# Gripping a Rhodanese Surface: One Nanobody, Change by Change

The surface we want to hold poses an awkward chemical problem: greasy side chains sit right beside charged ones. A binder that offers only oil leaves the charges unanswered, and one that offers only charge wastes the oily ground. The target is a rhodanese domain-containing protein from archaea, and the binder is a nanobody, which reaches it mainly through three loops, CDR1, CDR2 and CDR3. Every binding effect described here comes from a computed structure prediction, not from a laboratory test.

The target: MIKHWRATLKLLSSLGKSEEFEWSEITVDELFERVNSDQPPLLIDVRSPKEFNEGYGHLPNARSIPVLKIESHLEDLESFKEKEIVTMCPGGGLSLVAVDILEKAGFKDVKSLKGGTDLWHQSGYPTTIPNMDEGE

The starting binder: QVKLQQSGGGLVQPGGSLRLSCAASESIFGITVMGWYRQAPGNQRELVATIIDDGLKDYADSVKGRFTISRDNAKNTVYLQMNNLEPGDTAVYYCNLREYTRRRGADEYWGQGTQVTVSS

Numbering simply runs along each chain, not by an antibody scheme. On the target, the oily residues include W23, V67, L68, L94 and V97; the charged ones include E25, K69, D100 and K114. In the starting model, the binder's CDR1 residues I31 and V33 lie against G93 and V97. In CDR2, T50 and I52 cover L68, while D58 forms a salt bridge with K69. In CDR3, Y100 reaches W23, V97 and D100, and R102 pairs with E25. Each step below tries a change on the current lead.

1. The first step is M34→T, in CDR1. Its predicted outcome is a gain in binding to the target, so T34 is carried forward. Neither the old methionine nor the new threonine makes a lasting contact with the target, though the modelled pose shifts. The contacts therefore don't explain the gain; any benefit is presumably indirect.

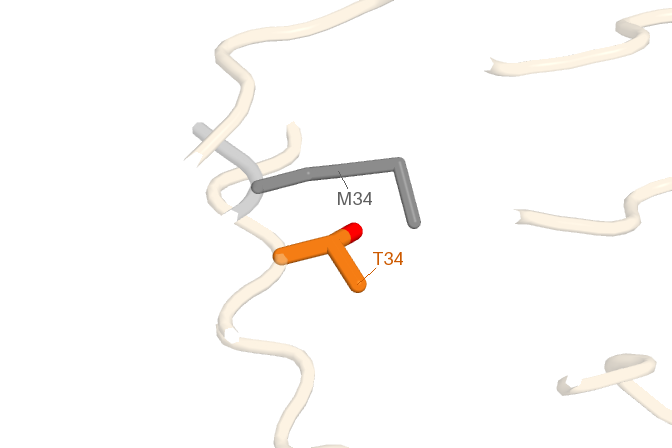
Close-up of M34→T, old side chain gray and new one orange; no target residue, which would be blue, is close enough to be drawn. Only one of the repeated predictions is pictured each time, with dashes for its possible hydrogen bonds; the text counts only contacts that most of the models share.

2. Next comes E99→N/G105→R/A106→P, all in CDR3. Against the current lead, the predicted binding advantage goes to the variant, and all three changes are kept. P106 now lies against the target's W23 and D100, where A106 only grazed D100. Binder R102 gains a hydrogen bond to the backbone of G92, while R103 and R104 lose contacts with W23 and F21. Proline's added nonpolar surface beside W23 may help, but the three changes arrive together and share the credit.

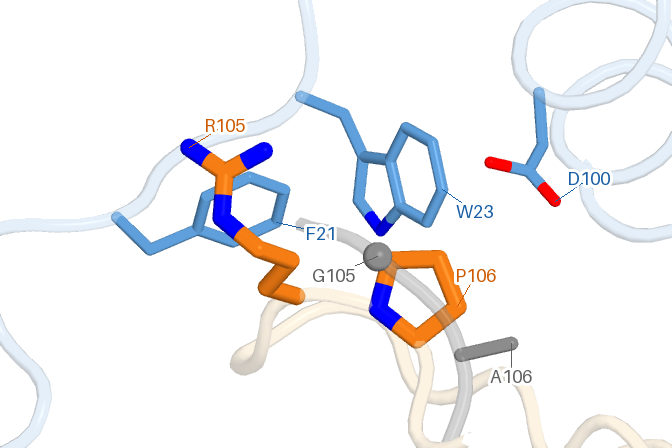
Close-up of A106→P and G105→R, with target residues F21, W23 and D100.

3. Now T50→G, in CDR2. The predicted change in binding is none to speak of, and the lead keeps its threonine. T50 rests on the target's L68; glycine, with no side chain, only skims it. Elsewhere, binder Y37 picks up a hydrogen bond to E71. Perhaps that offsets the lost contact, or perhaps the contact was worth little to begin with.

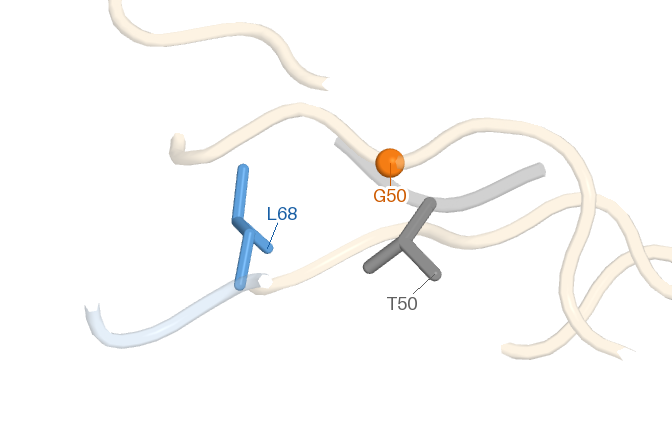
Close-up of T50→G, with target residue L68.

4. The fourth step is D58→M, also in CDR2. Its effect on predicted binding is strongly negative, and D58 stays. The aspartate touches L68 and K69 and forms a salt bridge with K69. Methionine still covers both residues, and binder L56 even gains contact with L68, but the salt bridge is gone. The likely reason is that an uncharged side chain leaves the lysine's positive charge without a partner.

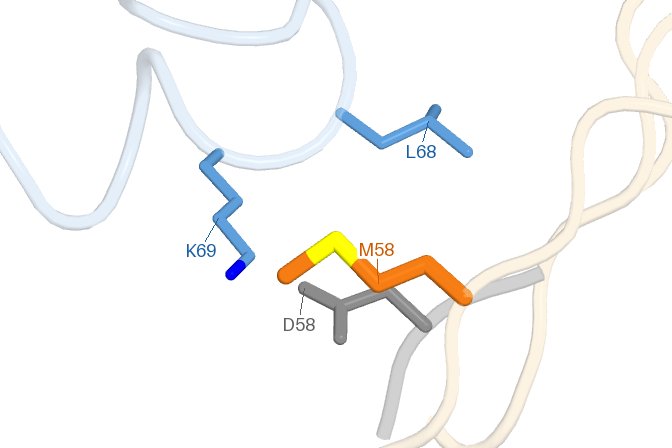
Close-up of D58→M, with target residues L68 and K69.

5. In CDR3, Y100→F removes a single hydroxyl group. The binder's predicted grip on the target is loosened, so the tyrosine remains. Y100 lies against W23, V97 and D100 and hydrogen-bonds to D100. Phenylalanine keeps all that packing and adds L96, but it cannot make the hydrogen bond. Losing that polar link to an acidic residue is the plausible cost.

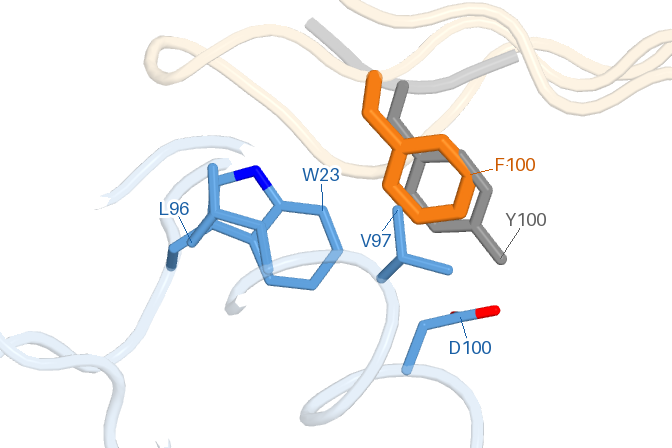
Close-up of Y100→F, with target residues W23, L96, V97 and D100.

6. Two positions along is R102→P. The predicted outcome is a loss of binding to the target, and the arginine is retained. R102 has a salt bridge with E25 and a hydrogen bond to the backbone of G92. Proline offers neither and merely brushes W23. It has no charge to answer the glutamate, which probably accounts for the loss.

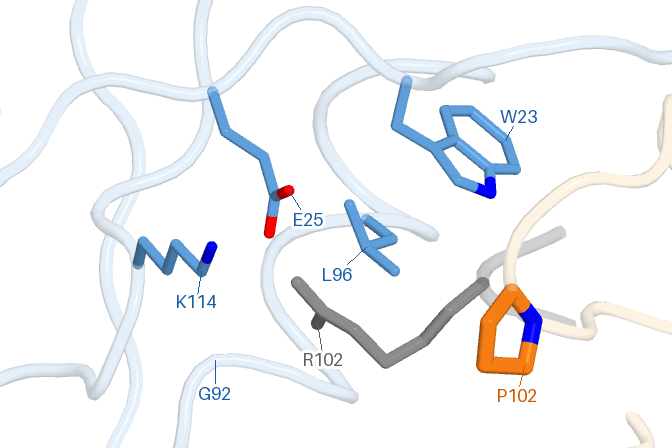
Close-up of R102→P, with target residues W23, E25, G92, L96 and K114.

7. This step is I28→L/I31→V in CDR1 with L56→M in CDR2. Set against the current lead, the variant has the predicted advantage in binding, and all three changes go forward. Residue 28 has no lasting contact before or after, and V31 covers G93 and L94 just as I31 did. The visible difference is M56, which settles onto V67 and L68 where L56 only grazed them. R102 loses its hydrogen bond to G92. Fuller nonpolar contact from methionine may contribute, though nothing here isolates it.

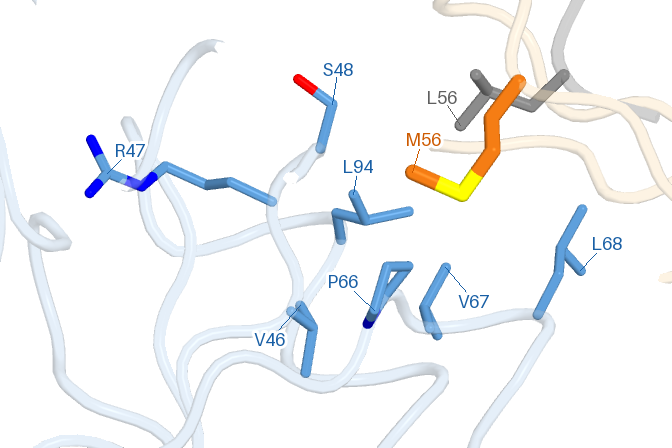
Close-up of L56→M, with target residues V46, R47, S48, P66, V67, L68 and L94.

8. D54→E lengthens an acidic side chain in CDR2. The predicted change in binding is again negligible, and the lead keeps D54. The aspartate had only a light touch on L94, and the glutamate has no lasting contact at all. D58 also loses its packing on K69. Since the charge at position 54 is unchanged and little rested on it, a flat result is unsurprising.

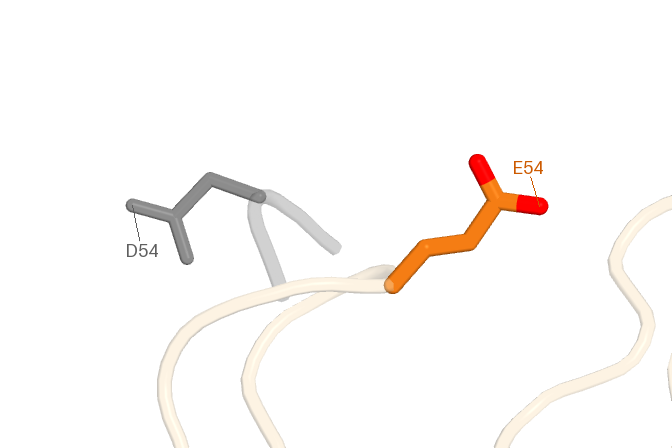
Close-up of D54→E, with the old binder laid onto the new pose; no target residue is close enough to be drawn.

9. Now a triple: M56→L/D58→N in CDR2 and R102→V in CDR3. The effect on predicted binding is negative, and by a wide margin; none of it is kept. L56 touches V67 and L68 only lightly. N58 still packs on L68 and K69 and gains a hydrogen bond to the backbone of L68, but its salt bridge with K69 disappears. V102 likewise gives up the salt bridge with E25, although it also removes a positive charge from near K114. Losing two charge pairs at once is a reasonable suspect, with the blame shared among the changes.

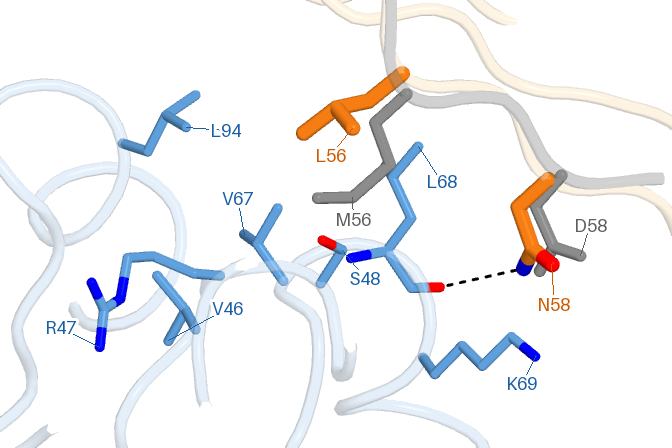
Close-up of M56→L and D58→N, with target residues V46, R47, S48, V67, L68, K69 and L94.

10. D58→G tests the same CDR2 position alone. The binder's hold on the target is predicted to loosen, so D58 survives again. Glycine loses the salt bridge with K69 and nearly all contact with L68. The missing charge again fits the loss. Why methionine, which keeps more contact, fares even worse in the model is not something the contacts explain.

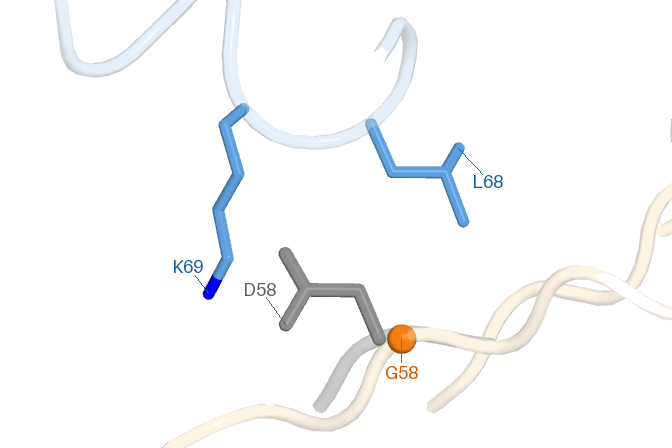
Close-up of D58→G, with target residues L68 and K69.

11. This step combines D53→S/K57→T in CDR2 with D107→L in CDR3. The predicted outcome is a gain in binding to the target, and all three changes join the lead. Positions 53 and 107 have no lasting target contact before or after, and residue 57 only skims L68 either way. Binder R98 no longer sits near the target's K104, a pairing of like charges. That relief may help a little, but the contacts leave most of the gain unexplained.

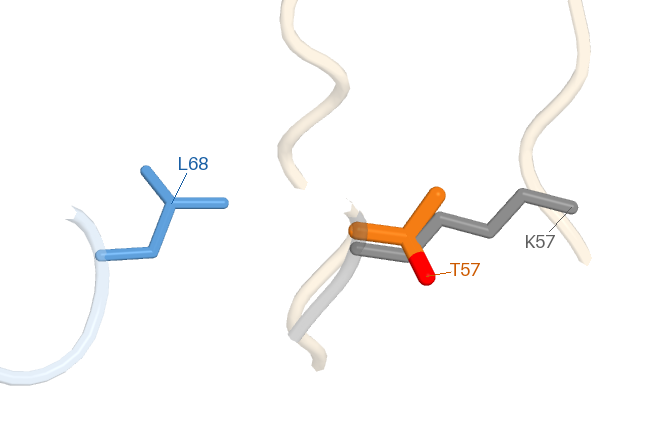
Close-up of K57→T, with target residue L68.

12. Next, P106→Y in CDR3. On predicted binding, the advantage lies heavily with the current lead, and P106 stays. The proline rests on W23. Tyrosine leaves it for D100 and K104, hydrogen-bonding to K104, while binder R105 forms a salt bridge with D100. R98 also ends up near K104 again, positive beside positive. The new polar contacts evidently don't make up for what is lost, perhaps including the nonpolar cover on W23.

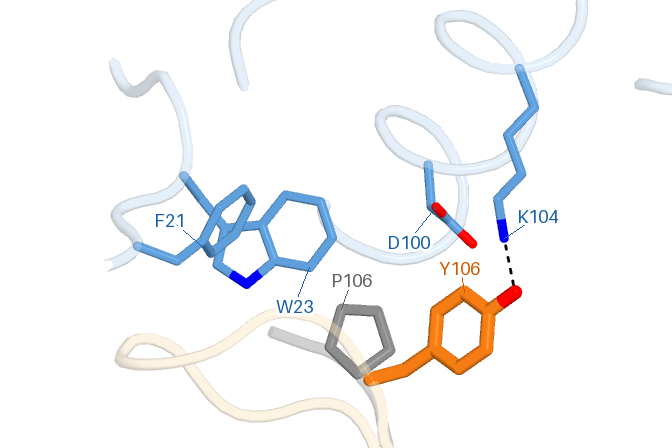
Close-up of P106→Y, with target residues F21, W23, D100 and K104.

13. Y100→R puts a positive charge at the centre of CDR3. The predicted change in binding is a large decrease, and the tyrosine holds its place. Y100 gives the lead its contacts with W23, V97 and D100, plus the hydrogen bond to D100. For R100 the model settles on no reliable pose, so there are no new contacts to interpret. Arginine could in principle pair with D100, but it lacks tyrosine's aromatic ring, which may matter beside W23 and V97.

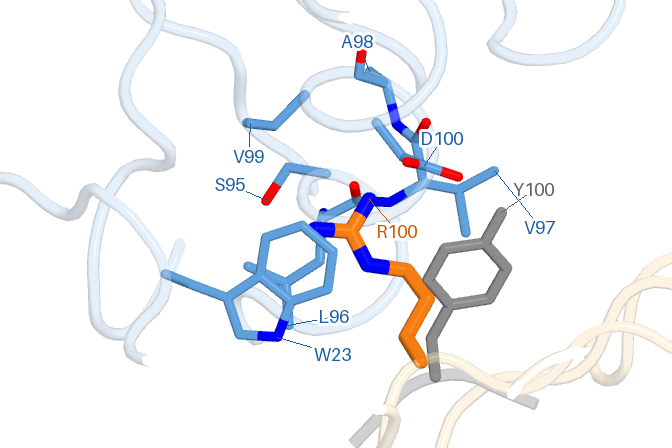
Close-up of Y100→R, with the variant laid onto the earlier design's pose and target residues W23, S95, L96, V97, A98, V99 and D100.

14. Here D54→E/D58→T in CDR2 meets Y100→F in CDR3. The effect on predicted binding is strongly negative, and the lead is unchanged. E54 touches L94 as lightly as D54 did. T58 keeps L68 but loses K69 and its salt bridge; F100 loses W23 and the hydrogen bond to D100. R98 does gain a salt bridge with D100, yet it also crowds K104. Alone, D54→E was neutral and Y100→F harmful, so the losses at 58 and 100 are the likelier causes.

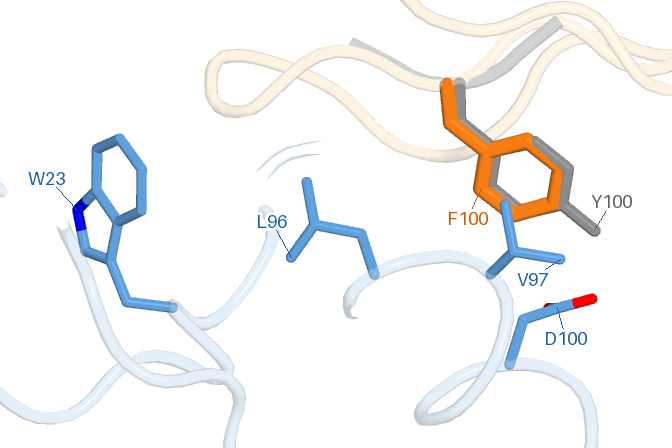
Close-up of Y100→F, with target residues W23, L96, V97 and D100.

15. The last step is D58→V in CDR2 with R102→N/R105→F in CDR3. The binder's predicted grip is greatly loosened, and nothing is carried forward. In the lead, D58 pairs with K69, R102 pairs with E25, and R105 lies against F21. The variant has no dependable modelled pose, so its own contacts can't be read. Removing the charges at 58 and 102 together is a plausible cause, but the part played by R105→F can't be separated.

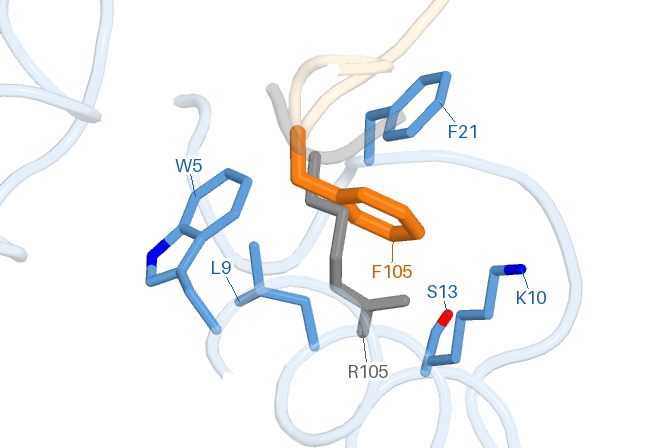
Close-up of R105→F, with target residues W5, L9, K10, S13 and F21.

The best design overall is therefore the lead from step 11, carrying the changes kept in steps 1, 2, 7 and 11. It is predicted to bind far better than the starting binder, and its modelled interface is confident.

The final binder: QVKLQQSGGGLVQPGGSLRLSCAASESLFGVTVTGWYRQAPGNQRELVATIISDGMTDYADSVKGRFTISRDNAKNTVYLQMNNLEPGDTAVYYCNLRNYTRRRRPLEYWGQGTQVTVSS

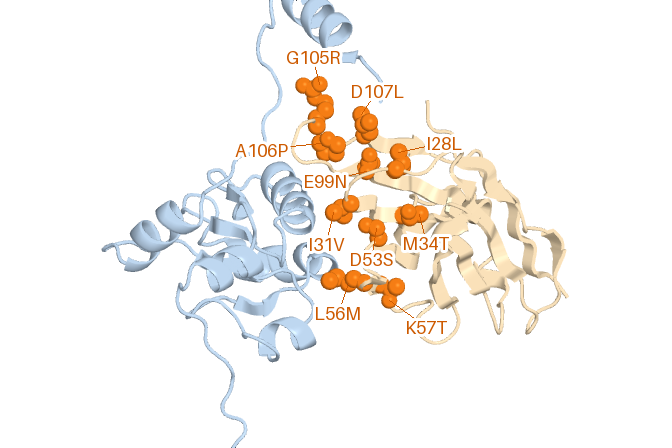
The whole final complex, target pale blue and binder pale orange, with the side chains that differ from the start shown as orange spheres.

What does this target want from a binder? The predictions favor an acid at position 58, facing K69: every replacement tried there scored worse, though only methionine and glycine were tested alone. They favor tyrosine at 100, which joins an aromatic ring for W23 and V97 to a hydroxyl for D100; phenylalanine and arginine each lose ground. At 102 they favor arginine opposite E25. Proline fails there alone, while valine and asparagine failed only in company.

Around these anchors, nonpolar side chains suit the oily patches. Proline at 106 covers W23 and is preferred to tyrosine, though its advantage over alanine was never isolated. Methionine at 56 and valine at 31 sit well on V67, L68, G93 and L94, with the same caution. Positions 50 and 54 look tolerant of the single changes tried. What to avoid is trading a charge partner for mere packing, or giving up cover on W23 for new polar contacts elsewhere. And some predicted gains, such as M34→T, come from residues that never touch the target, so a contact map alone does not tell the whole story.